The target is a bacterial protein of the DsrE family, and the sequence used here may be just one domain of it.

Target sequence: MDETKKYLYLVTHGVESPERSASPFFLATTAALMDHESTMVFTATASGLLKKGVAETIRMKTGGDGATLDFFINQAREAGVRFYVCAPSLDLVGCTVEDLIEIDGVVGGTALNEMAGEADVVISF

The site lies mostly on helices, where aromatic and other greasy side chains sit beside polar and acidic ones. The binder is a nanobody, numbered straight along its chain rather than by an antibody scheme.

Starting nanobody: QVQLVESGGGLVQAGGSLRLSCAASGYTDSLKSMGWFRQAPGKEREGVAAMVLISDRTLYADSVKGRFTISRDKGKNTVYLQMDSLKPEDTATYYCAASRNLILFYGIDQWGQGTQVTVSS

Co-folded model of the target and the binder:
Amino acid sequence: MDETKKYLYLVTHGVESPERSASPFFLATTAALMDHESTMVFTATASGLLKKGVAETIRMKTGGDGATLDFFINQAREAGVRFYVCAPSLDLVGCTVEDLIEIDGVVGGTALNEMAGEADVVISF
Amino acid sequence: QVQLVESGGGLVQAGGSLRLSCAASGYTDSLKSMGWFRQAPGKEREGVAAMVLISDRTLYADSVKGRFTISRDKGKNTVYLQMDSLKPEDTATYYCAASRNLILFYGIDQWGQGTQVTVSS
Repeated sequence: MDETKKYLYLVTHGVESPERSASPFFLATTAALMDHESTMVFTATASGLLKKGVAETIRMKTGGDGATLDFFINQAREAGVRFYVCAPSLDLVGCTVEDLIEIDGVVGGTALNEMAGEADVVISF
Repeated sequence: QVQLVESGGGLVQAGGSLRLSCAASGYTDSLKSMGWFRQAPGKEREGVAAMVLISDRTLYADSVKGRFTISRDKGKNTVYLQMDSLKPEDTATYYCAASRNLILFYGIDQWGQGTQVTVSS
């Protein structure tokens, strides 16, 4: 009997390292397409990737003519990936939830530790 | 090696429909996804629709959601793109694509030759 697993992806690098953005979206989307629960939590500077207008400026080099990051964020969301932002990350990058694209929620340290404790797989980027 | 053959393109009036087909042949056992890209003159090739072959999960570009439907024949490596409510901006060369990745849009292993779709107003 196949069992749905919970995958948690911690994203720690933001616009300062745009070349690192492909892997977390690729793996999170792949997990969702395998019919697992797939959640991304944007920590440290990573919430900056979700500021309105930012993802459109980041070209993804994924084996040829690449789209910009916003396309892959939308594909992840369509596949069922859930997006959370860590509250200290918003403070670090100097923005509010209103400055972000649509997300599934904001979490603090207690909620993040609970999510990690319930996850079957936790991968940090 | 895999070969992809598209068919079904043509000229259609705005609001009309077309159905594209793409048949994969050769060493297809390793393919994980198939789908469609398009390229209008002077623009970059963009992803349109994709299907995960083992589960039939689908992904669509936002610009075609609700109007285009990707489907396939069970037991065959043939995918279809049903294109309804066509608009002049859908005019492009449509390419079938196949990949060993579950997510077609992250990397393509094989392209078809393309079929032209022209939507007149």

Each candidate was made from the best design so far, the baseline, and compared with it. All structures and binding effects here are computed estimates that would need testing in the lab.

## Candidate 1: Ser55Asn and Arg57Lys

In CDR2, Ser55 had no steady contact. Arg57 touched the target's Leu33, formed a salt bridge with Asp35 and hydrogen-bonded to the Ala32 and Ala79 backbones. The substitutions left the nanobody a stronger predicted binder, and this became the baseline.

Asn55 hydrogen-bonded to the target's Leu33 backbone. Lys57 kept the Leu33 contact and salt bridge but lost arginine's backbone bonds, while binder Tyr60 lost its bond to target Glu78. Asparagine's longer reach may have helped compensate, though neither substitution was tried alone.

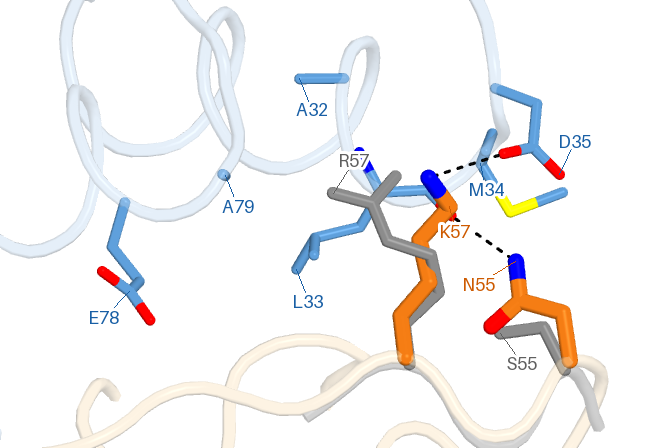
Ser55Asn and Arg57Lys near target Ala32, Leu33, Asp35 and Ala79, with old side chains gray, new ones orange and target residues blue. Throughout, dashed lines are the polar contacts of just the one model drawn; only those that persist from model to model count as bonds in the text.

## Candidate 2: Asn55Trp and Phe105His

Asn55 bonded to the target's Leu33 backbone, and Phe105 in CDR3 rested against target Phe71 and Gln75. The predicted effect on binding was strongly unfavorable.

No reliable pose emerged. Tryptophan may have been too bulky, or histidine too polar beside the target's aromatic ring.

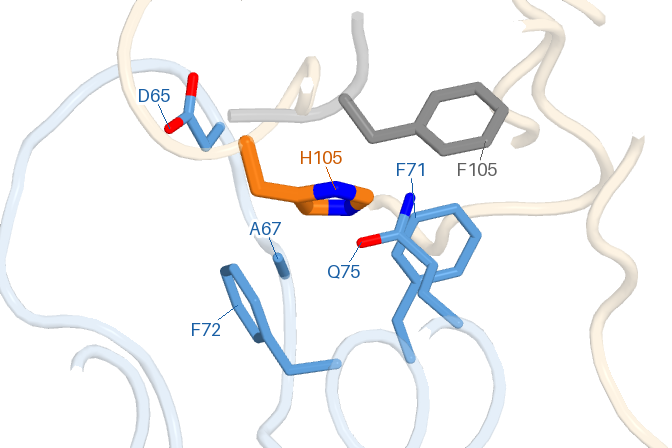
Phe105His with target Phe71, Phe72 and Gln75.

## Candidate 3: Leu59Phe and Gly107Ala

Leu59 in CDR2 lay against the target's Leu33, Glu78 and Ala79, while Gly107 in CDR3 grazed target Gly63. Upon substitution, the complex was predicted to form far less readily.

The nanobody could not be placed with confidence. A rigid ring may fit poorly where leucine sat, though alanine could also have constrained CDR3.

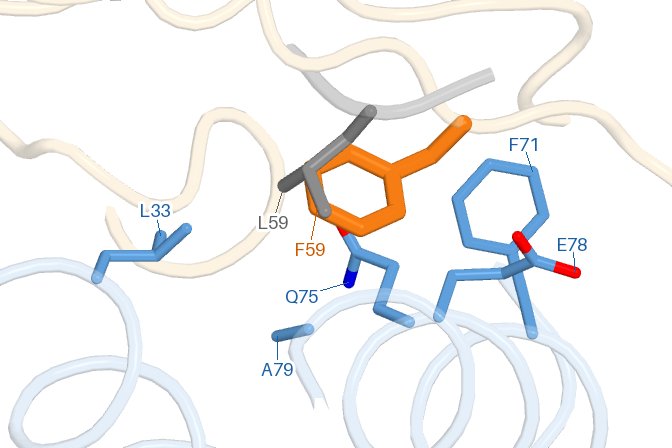
Leu59Phe with target Leu33, Glu78 and Ala79.

## Candidate 4: Val52Pro and Tyr106Glu

Val52 in CDR2 touched the target's Leu33. Tyr106 in CDR3 nestled against target Phe26 and Phe72 and hydrogen-bonded to the Phe26 backbone. These changes left a much weaker predicted binder.

Its position on the target was uncertain. Glutamate probably suited the aromatic patch badly, and proline may have distorted CDR2.

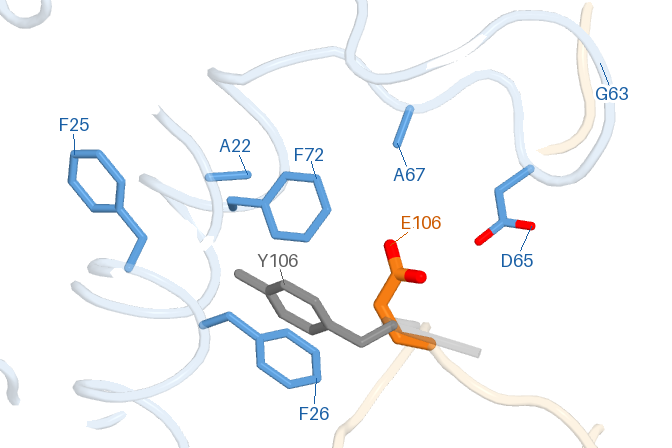
Tyr106Glu with target Phe25, Phe26 and Phe72.

## Candidate 5: Tyr106Lys and Gly107Ser

This pair replaced the ring beside target Phe26 and Phe72, and the glycine skimming target Gly63. Its computed effect was highly unfavorable for binding.

No dependable complex appeared. Lysine offers neither tyrosine's flat face nor its hydroxyl, a plausible cause, although serine's part was not isolated.

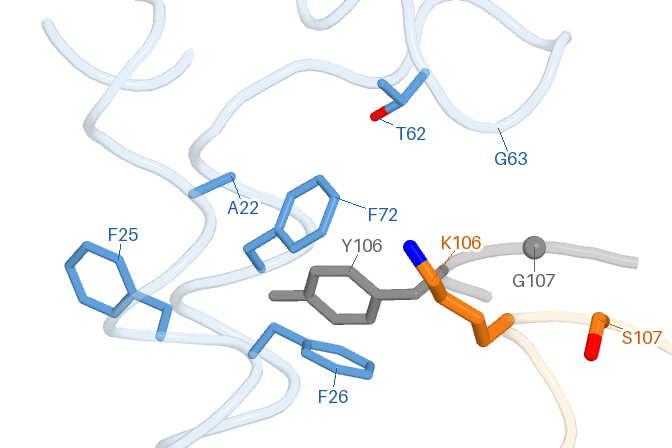
Tyr106Lys and Gly107Ser with target Phe26, Gly63 and Phe72.

## Candidate 6: Asn55Ile, Ile103Asn and Tyr106Phe

Asn55 and Tyr106 bonded to the target's backbone at Leu33 and Phe26 respectively, and Ile103 in CDR3 covered target Phe26, Thr29 and Leu33. With all three replaced, the modelled complex formed much less readily.

The pose was unresolved. Isoleucine and phenylalanine side chains cannot make those hydrogen bonds, which may explain the loss, as might the reduced greasy surface at 103.

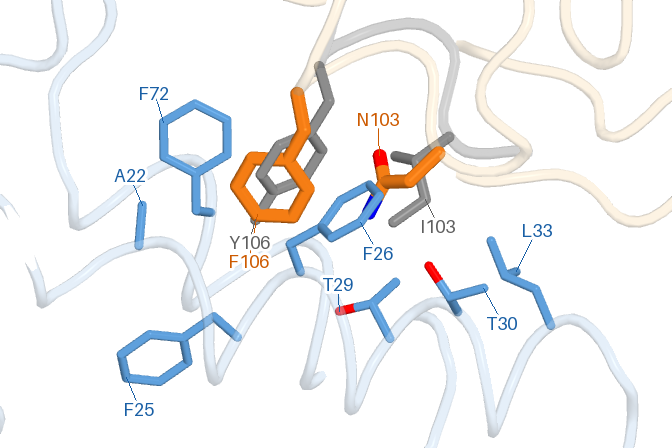
Ile103Asn and Tyr106Phe with target Phe26, Thr29, Leu33 and Phe72.

## Candidate 7: Leu59His and Leu102Ile

Leu59 met the target's Leu33, Glu78 and Ala79, and Leu102 in CDR3 leaned on target Met34. The substitutions made the nanobody a far weaker binder in the prediction.

No convincing arrangement was found. A second ring at 59 suggested a shape mismatch there, but isoleucine's different branching could also have mattered.

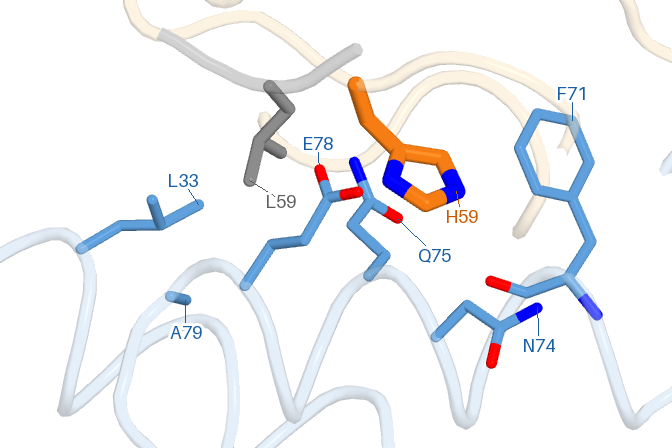
Leu59His with target Leu33, Glu78 and Ala79.

## Candidate 8: Ile54Val and Gly107Phe

Ile54 in CDR2 had no lasting contact, and Gly107 only brushed target Gly63. The expected effect on binding was unfavorable.

Val54 reached the target's Met34, but Phe107 found no steady partner. Binder Tyr60 and Tyr106 lost their hydrogen bonds to target Gln75 and Phe26 respectively, suggesting the nanobody had shifted.

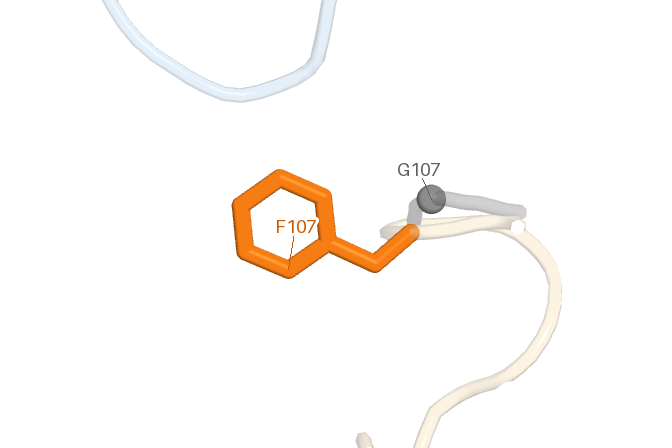
Gly107Phe, with the old binder laid onto the new pose and no target residue close enough to draw.

## Candidate 9: Asn101Asp, Leu102Phe and Ile103Ser

In CDR3, Asn101 had no steady partner, Leu102 touched the target's Met34, and Ile103 lay across Phe26, Thr29 and Leu33. After these substitutions, the complex was predicted to form more readily, and all three entered the baseline.

Asp101 now met the target's Phe26, and Phe102 spanned Leu33 and Met34. Ser103 kept the Phe26 contact and hydrogen-bonded to Thr30. Binder Lys57 also settled against target Asp35. The larger ring seemingly took over Leu33 while serine supplied a polar anchor, though the gain belonged to the set.

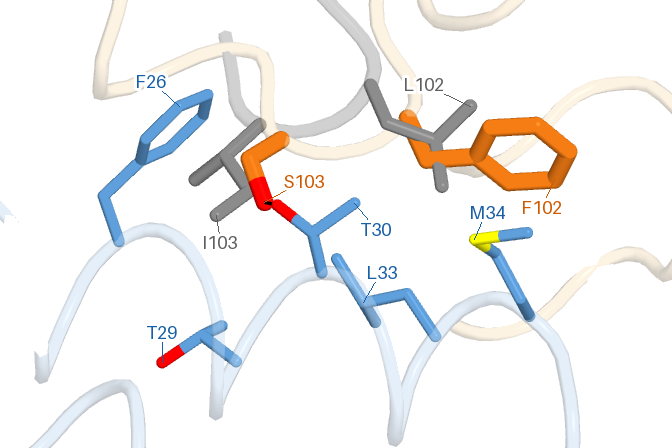
Leu102Phe and Ile103Ser with target Phe26, Thr30, Leu33 and Met34.

## Candidate 10: Asn55Thr and Tyr106Trp

Asn55 now hydrogen-bonded to the target's Asp35 as well as the Leu33 backbone. Tyr106 touched target Phe25, Phe26 and Phe72, bonding to the Phe25 and Phe26 backbones. Replacing both left a weaker predicted binder.

Thr55 scarcely reached its partners. Trp106 kept the aromatic contacts and added target Ala22 and Thr62, but both positions lost their hydrogen bonds. Wider coverage apparently could not make up for them.

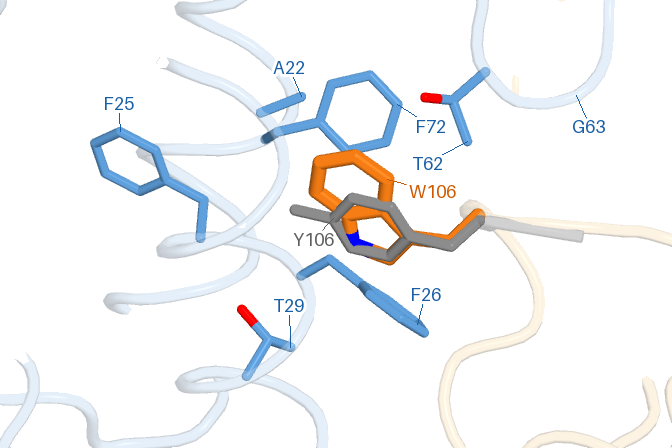
Tyr106Trp with target Ala22, Phe25, Phe26, Thr62 and Phe72.

## Candidate 11: Arg100Ser and Phe102Tyr

Arg100 in CDR3 made no steady contact, while Phe102 covered target Leu33 and Met34. The computed effect on binding was about neutral, so the baseline stood.

Ser100 also stayed clear, and Tyr102 kept the same partners, consistent with either ring fitting there.

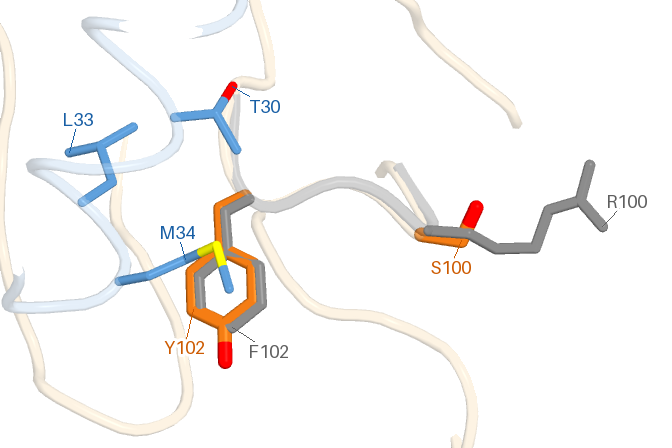
Arg100Ser and Phe102Tyr with target Thr30, Leu33 and Met34.

## Candidate 12: Thr58Phe, Phe102Tyr and Tyr106Arg

Thr58 in CDR2 grazed the target's Glu78, Phe102 covered Leu33 and Met34, and Tyr106 sat hydrogen-bonded in the aromatic patch. Upon these changes, the modelled complex formed less readily.

Phe58 had no steady contact, and Tyr102 held its partners. Arg106 still touched target Phe26 and Phe72 but lost Phe25 and the backbone bonds, the likeliest cost.

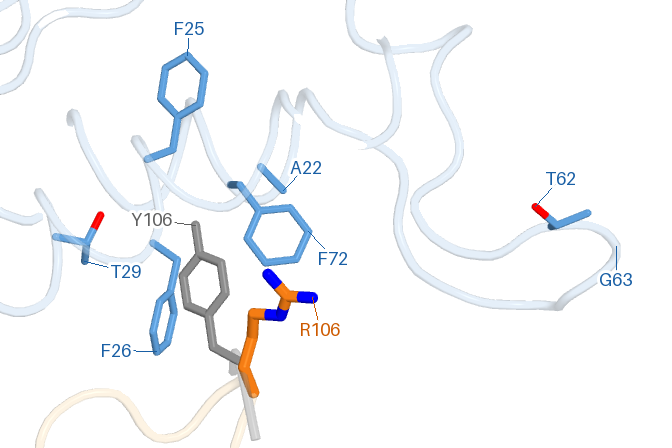
Tyr106Arg with target Phe25, Phe26 and Phe72.

## Candidate 13: Lys57Ala, Leu59Arg and Asp101Tyr

Lys57 touched the target's Leu33 and paired with Asp35, Leu59 contacted Leu33, Gln75, Glu78 and Ala79, and Asp101 met Phe26. The substitutions left a much weaker predicted binder.

No trustworthy pose remained. Alanine cannot form the salt bridge, and the larger residues at 59 and 101 may have crowded the interface.

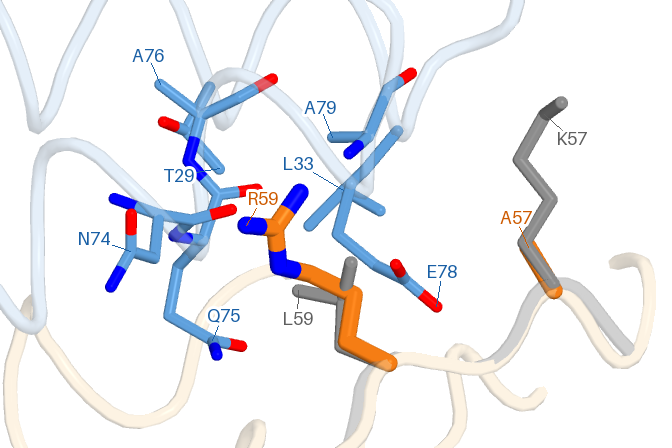
Lys57Ala and Leu59Arg, with the variant laid onto the earlier pose beside target Leu33, Gln75, Glu78 and Ala79.

## Candidate 14: Phe102Tyr and Gly107Ser

Phe102 rested on target Leu33 and Met34, and Gly107 had no steady contact. The predicted effect was favorable for binding, and both substitutions were carried forward.

Tyr102 kept the same partners and Ser107 gained none, so the contacts did not explain the improvement. Serine might have steadied the loop.

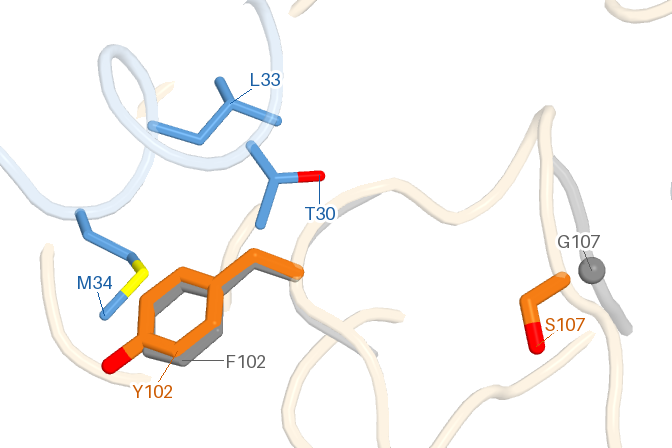
Phe102Tyr and Gly107Ser with target Thr30, Leu33 and Met34.

## Candidate 15: Asp101Phe, Tyr102Lys and Tyr106Trp

Asp101 touched the target's Phe26, Tyr102 covered Leu33 and Met34, and Tyr106 sat among Phe25, Phe26 and Phe72, bonded to the Phe26 backbone. With these substitutions, the complex was expected to form far less readily.

The binding geometry was left in doubt. Bulkier residues may have crowded target Phe26, while lysine probably covered the greasy pair poorly.

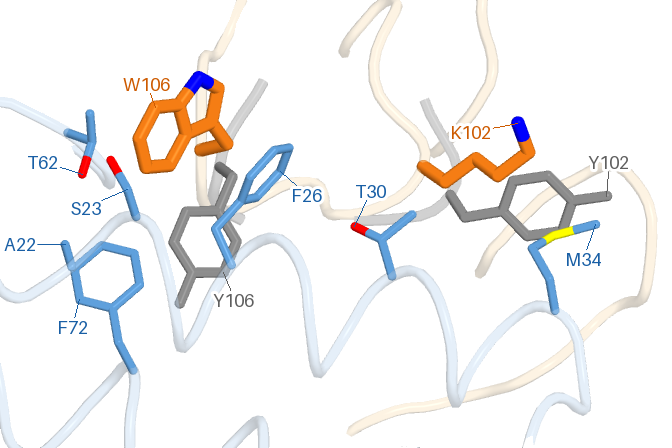
Tyr102Lys and Tyr106Trp with target Phe26, Met34 and Phe72.

## Candidate 16: Lys57Arg, Leu59Ser and Tyr106Phe

Lys57 paired with the target's Asp35, Leu59 lay among Leu33, Gln75, Glu78 and Ala79, and Tyr106 occupied the aromatic patch. The changes made the nanobody a far weaker predicted binder.

Arg57 kept the salt bridge and regained the bonds to target Ala32 and Ala79. However, Ser59 only skimmed target Gln75 and Glu78, and Phe106 retained just Phe26, without the hydrogen bond. Those losses probably dominated.

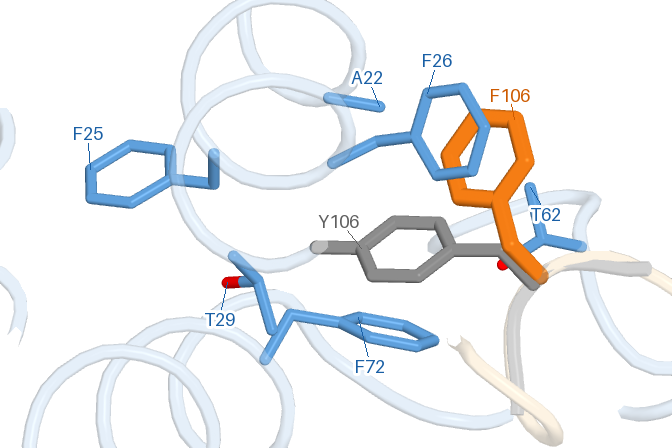
Tyr106Phe with target Phe25, Phe26 and Phe72.

## What the target wants

The best design was candidate 14, carrying Ser55Asn, Arg57Lys, Asn101Asp, Leu102Tyr, Ile103Ser and Gly107Ser. It was predicted to bind far better than the start, with moderate confidence in its interface.

Final nanobody: QVQLVESGGGLVQAGGSLRLSCAASGYTDSLKSMGWFRQAPGKEREGVAAMVLINDKTLYADSVKGRFTISRDKGKNTVYLQMDSLKPEDTATYYCAASRDYSLFYSIDQWGQGTQVTVSS

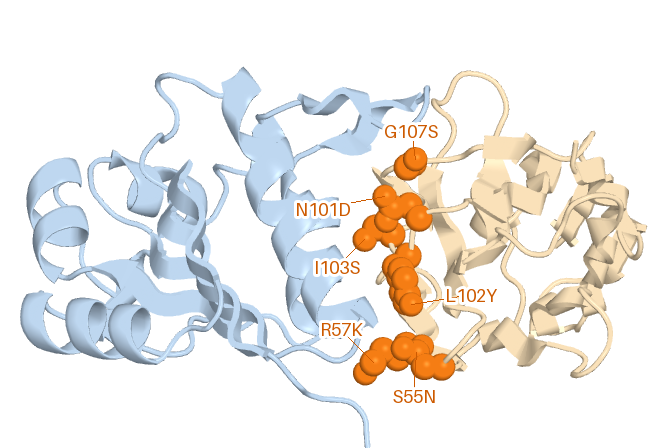
The final complex, with the target pale blue, the binder pale orange and side chains that differ from the start as orange spheres.

The predictions favored greasy contacts secured by well-placed hydrogen bonds. In CDR3, that meant tyrosine at 106 against the target's Phe25, Phe26 and Phe72, with its hydroxyl presumably supplying the backbone bond. It also meant rings at 102 over target Leu33 and Met34 and at 105 beside target Phe71, with compact Asp101 and Ser103 near target Phe26 and Thr30.

In CDR2, they favored Val52 and Leu59 against the target's Leu33, with hydrogen-bonding Asn55 and a positive charge at 57 facing target Asp35. The framework added salt bridges from Arg45 to target Asp65 and from Lys65 to target Glu78, plus backbone bonds from Tyr60 to target Gln75 and Glu78.

Because substitutions always came in groups, individual blame remained uncertain. Still, the predictions argued against large rings at 101 or 107, and most consistently against replacing Asn55, Leu59 or Tyr106.